# Reading a Nanobody Interface on a Basic, Helical Target

The target is a small protein annotated as "Putative excise", from a viral metagenome. The patch of interest is mostly helical and poses a mixed chemical problem. R17, R51, K55 and R58 carry positive charge, while L19, C27, I28, L56 and F57 offer nonpolar surface between them. A binder has to satisfy both kinds of chemistry at once.

The binder is a nanobody, which reaches its target mainly through three loops, CDR1, CDR2 and CDR3. Both chains are numbered sequentially from the first residue shown, so binder numbers may differ from standard antibody schemes. Every structure here is a computed model, and every verdict on binding is read from such models, not from a measurement. Whether any of these designs really binds is unknown.

Target sequence: MGTDRKNWKIIKASSERNLKLFQVAECIGMTAPTFNRSINGKRPFTIDEKRSLSKLFRIPQKKLFAADNENE

Starting binder sequence: QVQLQESGGGLVAAGGSLRLSCAASGNTARIFTMGWYRQAPGKERELVASIDLPLNPDYADSVKGRFTISRDNAKNTVYLAMASLKPEDTAVYYCAARLRFNLDKPPRRERDYDYWGQGTQVTVSS

Modelled complex:
């Protein structure tokens, strides 16, 4: 069970596009287990992984990963 | 192995509209990009529009503002809504799919696509 905050914005972006998380992982060059650890807050995304996710979804990195921006 | 089946072609008057559909079947889980190409008699096959798995579209300059590509990932189906049709849009329209991806640029060359449909004729009369 993860003690860190889940990456709900990435989960939401995936769901809105009918994408499975393993498809997202493959698109950015991550294995599914490693990606799932990051999604569940057990492993931080690297800078390069964050950049790839921002490119993939065309959502600014600050918006995808900033907890303080969830309410905007 | 992926199979692509186009539908929705036909004859339409200039200024009119058509909606093409392309359903993918078979081993569809790894399809990253789907798109539409067209080929008029005596011309090379050219990109019309493509859309990737996260739903980012790419359009040829000649169709921007008139055509809209969309994709339903749950149905593995891509659509091309064509409006303000001109006689110059007359062509056989082919659906295409690519299993590989490149985050830095959309695939625009014919050889970038791994699978092709049989095509559907669109004829725009004046």
């Amino acid at each position: 069970m993860g003690t860190d905050r889940k990456n709900w914005k990435i989960i939401k972006a995936s769901s809105e596009r009918n994408l499975k998380l393993f498809q997202v992982a493959e698109c950015i060059g991550m294995t599914a287990p490693t990606f799932n650890r990051s999604i569940n807050g057990k492993r931080p995304f690297t800078i390069d992984e964050k950049r790839s996710l921002s490119k993939l979804f065309r959502i600014p990195q600050k918006k995808l990963f900033a907890a303080d921006n969830e309410n905007e | 192995q992926v199979q692509l089946q186009e539908s929705g072609g036909g004859l339409v008057a200039a200024g009119g509209s058509l909606r093409l559909s392309c359903a993918a079947s078979g081993n569809t889980a790894r399809i990253f990009t789907m798109g539409w190409y067209r080929q008029a008699p005596g011309k090379e096959r050219e990109l019309v529009a493509s859309i990737d798995l996260p739903l980012n579209p790419d359009y040829a300059d000649s169709v921007k503002g008139r055509f809209t590509i969309s994709r339903d990932n749950a149905k593995n189906t891509v659509y091309l809504a064509m409006a303000s049709l001109k006689p110059e849009d007359t062509a056989v329209y082919y659906c295409a799919a690519r299993l590989r991806f490149n985050l830095d640029k959309p695939p625009r060359r014919e050889r970038d696509y791994d699978y092709w449909g049989q095509g559907t004729q669109v004829t725009v009369s004046s």

The starting design has no confidently predicted placement on the target. Each trial below alters the running best, which is the starting design at first and is replaced only when a variant is predicted to do better.

## Trial 1: positions 57 and 103

P to T at position 57 in CDR2, together with L to P at position 103 in CDR3: good idea or bad idea for binding?

Result: Good idea; predicted affinity rises, and the variant becomes the running best. The starting model gives no reliable contacts for either residue. Now P103 lies against the target's S52 and K55, and its backbone hydrogen-bonds to K55, while T57 only grazes R58. The contacts at 103 look more substantial, but the two changes came together, so neither can claim the gain.

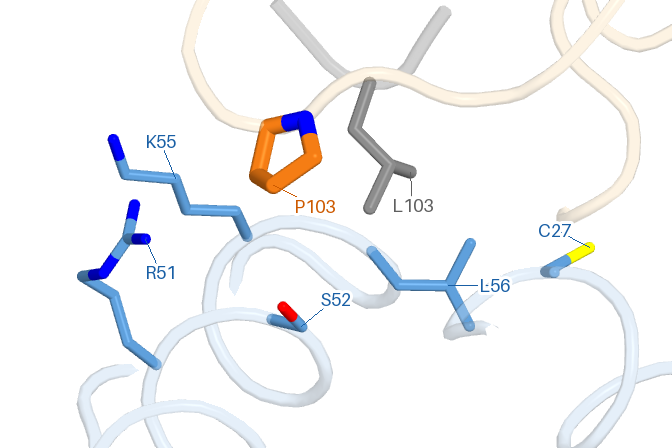
Close-up of L to P at position 103, with the old side chain in gray, the new one in orange and target residues C27, R51, S52, K55 and L56 in blue. The close-ups each come from a single predicted structure, whose polar contacts are dashed; the text counts only contacts that most of the models share.

## Trial 2: position 103

Does P to N at position 103, in CDR3, reduce the binder's affinity for the target?

Result: Yes, predicted affinity decreases, and the running best keeps P103. That proline packs against S52 and K55 and makes a backbone hydrogen bond to K55. With N103 the model no longer places the residue confidently. A likely reason is that asparagine swaps a compact, rigid, nonpolar ring for a flexible polar group.

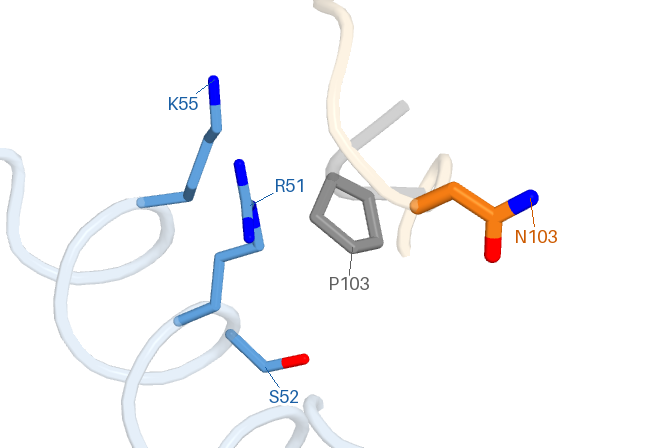
Close-up of P to N at position 103, with target residues R51, S52 and K55.

## Trial 3: position 106

Does P to T at position 106, in CDR3, leave the binding affinity of the binder intact?

Result: Yes, predicted affinity is about the same, and the change is not carried forward. Neither P106 nor T106 keeps a steady contact with the target. The side chain probably matters little here because it has no partner to gain or lose.

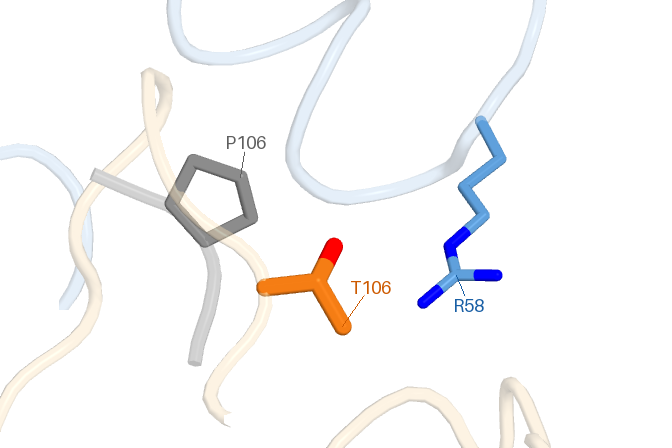
Close-up of P to T at position 106, with target residue R58.

## Trial 4: positions 56 and 57

Compare the variant with N to L at position 56 and T to P at position 57, both in CDR2, with the running best: which is predicted to bind the target more tightly?

Result: The running best, by a large margin, so it stays. Its N56 side chain hydrogen-bonds to the backbone of the target's L56 and packs on R58, while T57 just brushes R58. In the variant neither residue is placed with confidence. Leucine cannot form a side-chain hydrogen bond, which may be part of the loss, though the pair does not show how much each change costs.

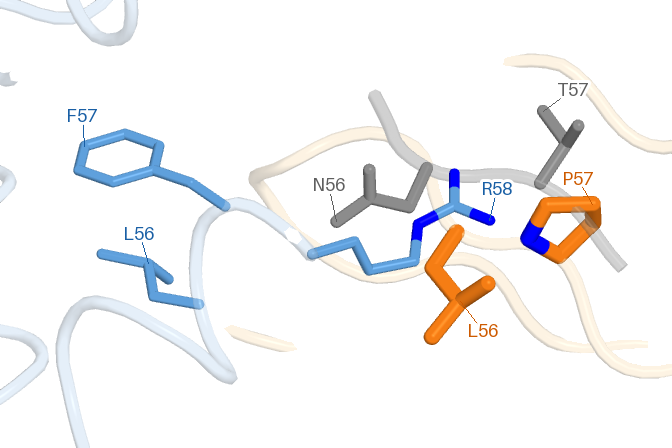
Close-up of N to L at position 56 and T to P at position 57, with target residues L56, F57 and R58.

## Trial 5: position 56

Is predicted binding to the target diminished in the variant with N to Y at position 56, in CDR2?

Result: Yes, diminished, and N56 stays in the running best. The asparagine's hydrogen bond to the backbone of L56 and its packing on R58 are not confidently retained. Tyrosine can also hydrogen-bond, so polarity alone is not the issue; its much larger side chain may simply fit poorly where a compact amide sat.

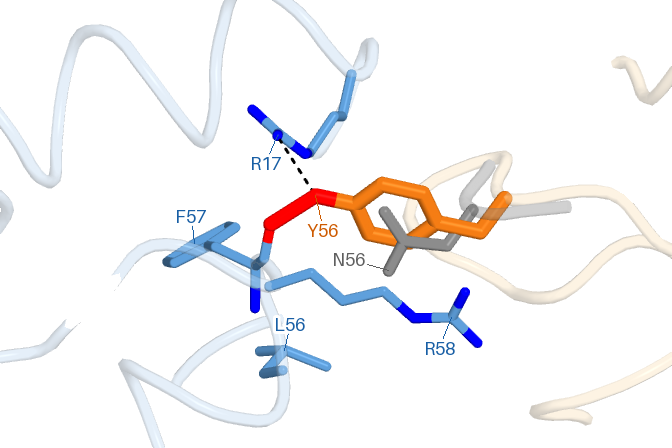
Close-up of N to Y at position 56, with target residues R17, L56, F57 and R58.

## Trial 6: positions 101 and 103

Claim: the variant with F to P at position 101 and P to A at position 103, both in CDR3, and the running best bind the target about equally. True or false?

Result: False; the variant is predicted to bind far worse, and it is set aside. In the running best, F101 packs across C27, I28, S52, K55 and L56, and P103 sits on S52 and K55 with its backbone hydrogen bond to K55. The variant has no reliable placement for either residue. Both changes remove nonpolar bulk, a plausible cause, but their shares cannot be separated.

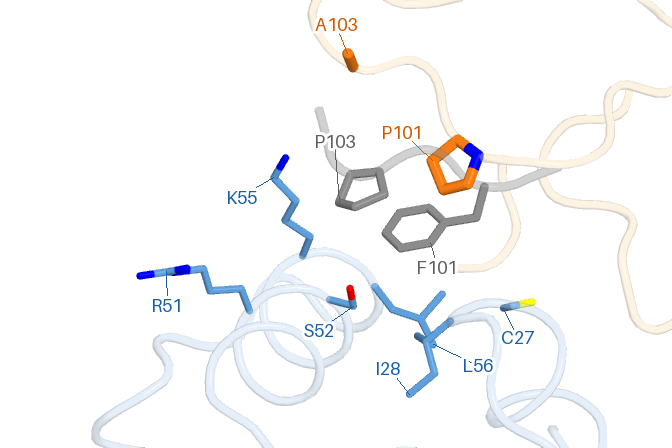
Close-up of F to P at position 101 and P to A at position 103, with target residues C27, I28, R51, S52, K55 and L56.

## Trial 7: position 101

F to R at position 101, in CDR3: good idea or bad idea for binding?

Result: Bad idea; predicted binding drops, and F101 is kept. The phenylalanine covers C27, I28, S52, K55 and L56, and the model is not confident of any such contacts for R101. Arginine has no aromatic ring to cover the nonpolar surface, and it brings a positive charge near K55, which probably repels it.

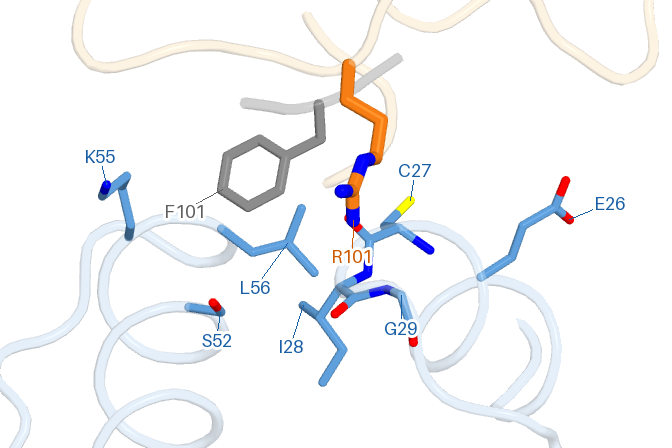
Close-up of F to R at position 101, with target residues E26, C27, I28, G29, S52, K55 and L56.

## Trial 8: position 111

Does R to E at position 111, in CDR3, reduce the binder's affinity for the target?

Result: No, predicted affinity seems steady; the running best is unchanged. Neither R111 nor E111 holds a steady contact with the target. Even a reversal of charge probably counts for little at a position this detached from the interface.

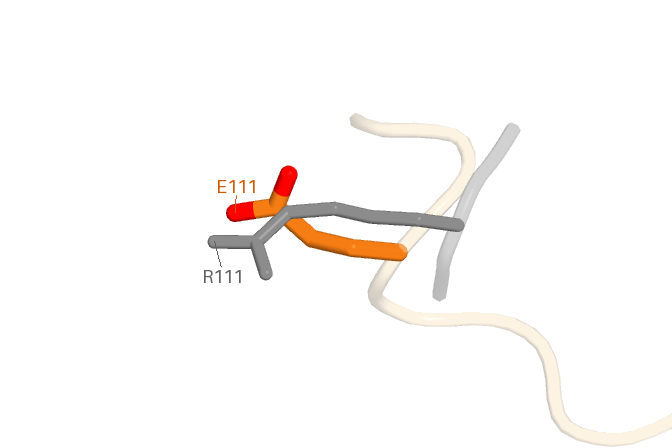
Close-up of R to E at position 111, where no target residue is close enough to be drawn.

## Trial 9: positions 29, 33 and 54

Do A to P at position 29 and T to A at position 33, both in CDR1, and P to A at position 54, in CDR2, leave the binding affinity of the binder intact?

Result: No, predicted affinity increases by a large margin, and all three changes join the running best. The contacts do not explain this. Positions 29 and 33 touch nothing steadily before or after, and packing by P54 on R17, L19 and L56 thins to a light touch from A54. Elsewhere, F32 loses its contact with C27 and P103 loses its contact with S52. The gain belongs to the trio, and no single change can be credited.

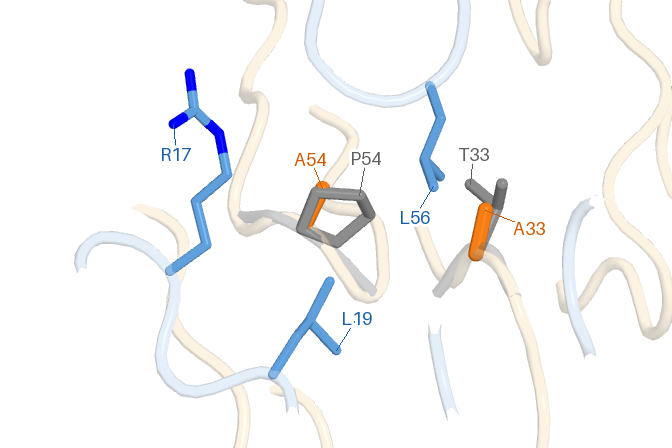
Close-up of P to A at position 54 and T to A at position 33, with target residues R17, L19 and L56.

## Trial 10: positions 54, 101 and 103

Compare the variant with A to P at position 54 in CDR2, plus F to P at position 101 and P to M at position 103 in CDR3, with the running best: which is predicted to bind the target more tightly?

Result: The running best, by far, so it stands. There A54 lightly touches R17, L19 and L56, F101 packs on C27, I28, S52, K55 and L56, and P103 rests on K55. None of the three replacements is placed confidently. Losing the broad aromatic surface of F101 is a likely contributor, but three changes at once leave the blame shared.

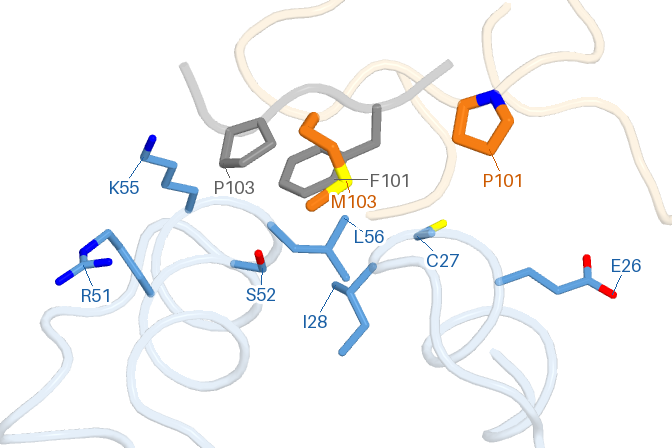
Close-up of F to P at position 101 and P to M at position 103, with target residues E26, C27, I28, R51, S52, K55 and L56.

## Trial 11: position 32

Is predicted binding to the target diminished in the variant with F to L at position 32, in CDR1?

Result: Yes, greatly diminished, and F32 remains. It packs on the target's L56, a contact that the model does not confidently keep for L32. Leucine is also nonpolar, so the smaller side chain and the missing aromatic ring are the likelier reasons.

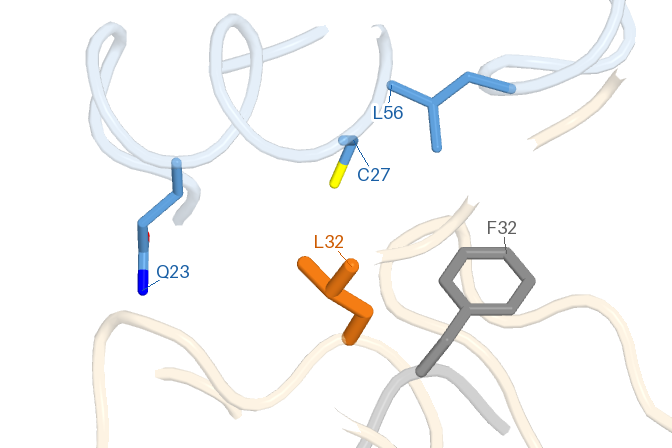
Close-up of F to L at position 32, with target residues Q23, C27 and L56.

## Trial 12: position 106

Claim: the variant with P to T at position 106, in CDR3, and the running best bind the target about equally. True or false?

Result: False; the variant is predicted to bind better, and T106 is carried forward. The same change made no clear difference in trial 3, before the changes at 29, 33 and 54. Residue 106 still has no steady contact of its own, but F32 now packs on C27 as well as L56. That extra nonpolar contact may contribute; how a change at 106 brings it about is not evident.

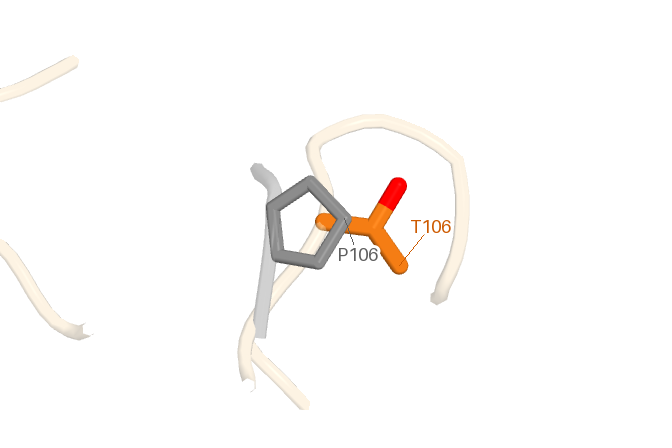
Close-up of P to T at position 106, where no target residue is close enough to be drawn.

## Trial 13: positions 53 and 103

L to I at position 53 in CDR2, with P to L at position 103 in CDR3: good idea or bad idea for binding?

Result: Bad idea; predicted binding drops sharply, and the running best stays. Yet new contacts appear. I53 packs on L19 and C27, where L53 only skimmed R17 and L19, and L103 covers S52, K55 and L56, where P103 packs on R51 and K55. The whole placement shifts, however. R30, A54 and N73 gain contacts with E26 or R17, while F32 loses C27 and L56, and D58 loses its salt bridge with R58. The new contacts probably do not make up for those losses.

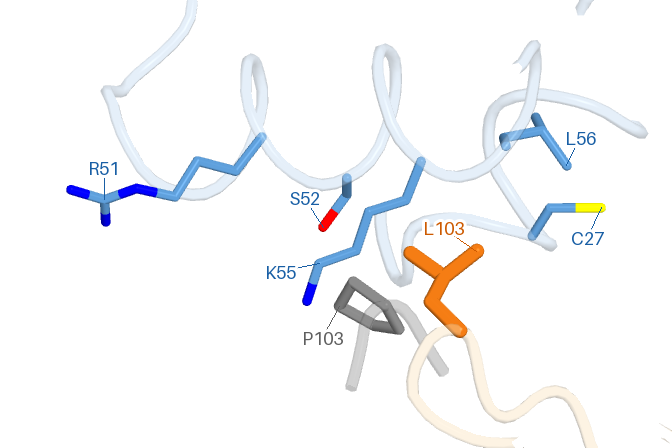
Close-up of P to L at position 103, with target residues C27, R51, S52, K55 and L56.

## Trial 14: position 55

Does L to R at position 55, in CDR2, reduce the binder's affinity for the target?

Result: No, predicted affinity seems steady, and L55 stays in the running best. Both side chains pack on the target's R17, and R55 adds a hydrogen bond to the backbone of R17. Bringing two positive charges close together may cancel that benefit.

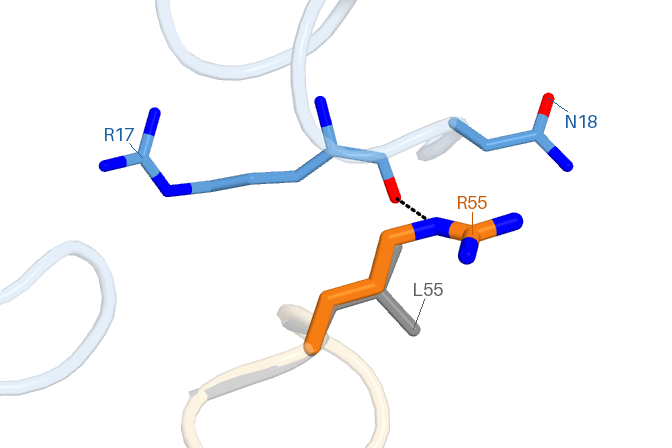
Close-up of L to R at position 55, with target residues R17 and N18.

## Trial 15: positions 56 and 103

Do N to W at position 56, in CDR2, and P to Y at position 103, in CDR3, leave the binding affinity of the binder intact?

Result: No, predicted affinity drops a long way, and neither change is kept. N56 hydrogen-bonds to the backbone of L56 and packs on R58, and P103 packs on R51 and K55. Neither new residue has a dependable placement. Both replacements are much bulkier, so crowding is a reasonable suspicion, with the two effects left entangled.

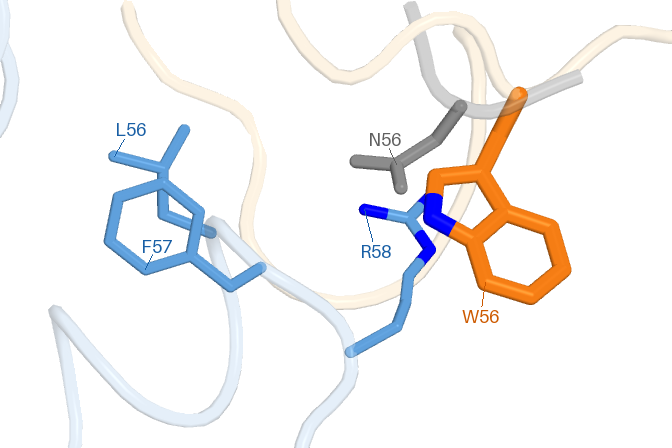
Close-up of N to W at position 56, with target residues L56, F57 and R58.

## Trial 16: positions 58 and 101

Compare the variant with D to F at position 58, in CDR2, and F to L at position 101, in CDR3, with the running best: which is predicted to bind the target more tightly?

Result: The running best, by a wide margin, so it is retained. Its D58 forms a salt bridge with R58, and its F101 packs on C27, I28, S52, K55 and L56. The variant shows neither with confidence. Phenylalanine has no charge to pair with R58, and leucine is smaller than phenylalanine; either loss, or both, could matter.

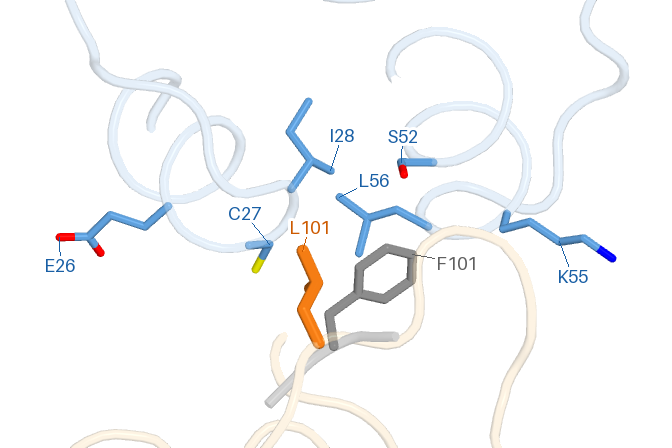
Close-up of F to L at position 101, the variant laid onto the earlier design's pose, with target residues E26, C27, I28, S52, K55 and L56.

## Trial 17: positions 30, 103 and 107

Is predicted binding to the target diminished in the variant with R to E at position 30, in CDR1, and P to D at position 103 and P to Q at position 107, both in CDR3?

Result: Yes, strongly diminished, and the running best holds. On contacts alone this is surprising. E30 hydrogen-bonds to Q23, which R30 only grazed, and Q107 hydrogen-bonds to R58, which P107 only grazed. P103 packs on R51 and K55; D103 keeps the K55 packing, adds a backbone hydrogen bond there, hydrogen-bonds to S52 and forms a salt bridge with R51. L53 also packs on L19. But D104 loses its own salt bridge with R51, so that charge pairing is probably moved rather than added. The size of the drop remains unexplained.

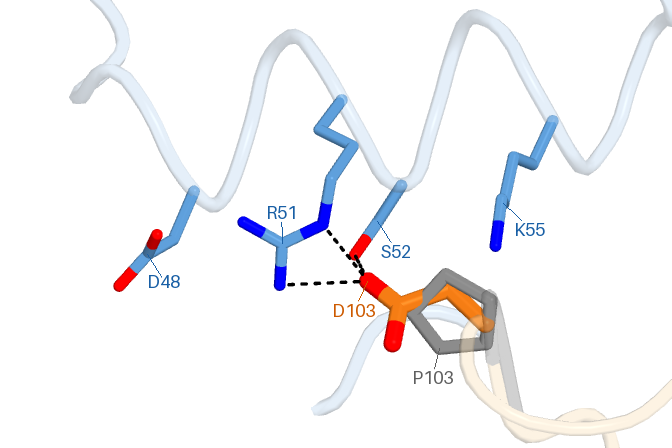
Close-up of P to D at position 103, with target residues D48, R51, S52 and K55.

## Trial 18: positions 54, 56 and 104

Claim: the variant with A to W at position 54 and N to P at position 56, both in CDR2, and D to E at position 104, in CDR3, binds the target about as well as the running best. True or false?

Result: False; the variant is predicted to bind far worse, and the running best is unchanged. In that design A54 lightly touches R17, L19 and L56, N56 hydrogen-bonds to the backbone of L56 and packs on R58, and D104 forms a salt bridge with R51. None of this is confidently kept. Glutamate preserves the charge, so the bulk of W54 or the lost amide of N56 may weigh more, though the trial cannot settle it.

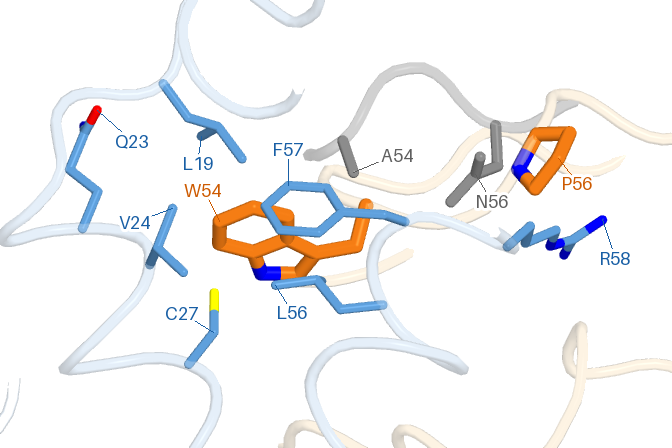
Close-up of A to W at position 54 and N to P at position 56, the variant laid onto the earlier design's pose, with target residues L19, Q23, V24, C27, L56, F57 and R58.

## The design that emerges

The overall best is the variant from trial 12. It differs from the start by P29, A33, A54, T57, P103 and T106, and it is predicted to bind far better than the start, through an interface modelled with moderate confidence.

Final binder sequence: QVQLQESGGGLVAAGGSLRLSCAASGNTPRIFAMGWYRQAPGKERELVASIDLALNTDYADSVKGRFTISRDNAKNTVYLAMASLKPEDTAVYYCAARLRFNPDKTPRRERDYDYWGQGTQVTVSS

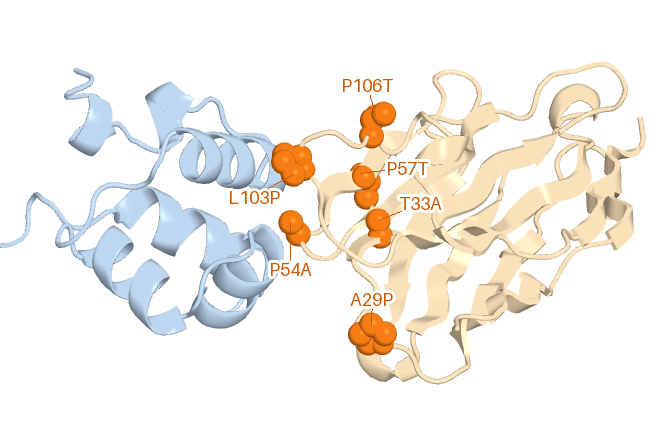
The whole final complex, with the target in pale blue, the binder in pale orange and the side chains that differ from the start as orange spheres.

## What this target wants from a binder

The predictions favor aromatic side chains over the target's nonpolar surface. F101 spans C27, I28, S52, K55 and L56, and F32 packs on C27 and L56. Arginine at 101 and leucine at 32 each do worse as single changes. Proline or leucine at 101 also appears only in losing variants, but always beside other changes.

Position 56 favors a compact asparagine, which reaches the backbone of L56 and packs on R58. Tyrosine alone does worse there, and leucine, tryptophan and proline fail in company. Position 103 favors proline, which lies against R51 and K55. Asparagine alone is worse, and alanine, methionine, leucine, tyrosine and aspartate all sit in losing combinations.

Against the basic residues, acidic side chains make chemical sense: D58 pairs with R58, and D104 with R51. Their importance is less certain, since each was replaced only alongside other changes. At position 54, small alanine belongs to the best design, while proline and tryptophan appear in losing combinations, so a small residue is a cautious preference.

Position 55 accepts leucine or arginine against R17. Position 111 tolerates a reversed charge, at least in the earlier design where it was tried. Position 106 shows that context matters, because the same threonine is neutral in one design and helpful in a later one.

What to avoid, on these predictions, is positive charge at 101, bulk at 56, and trading the established contacts for a longer list of new ones. Trials 13 and 17 both gain contacts and still fall far behind.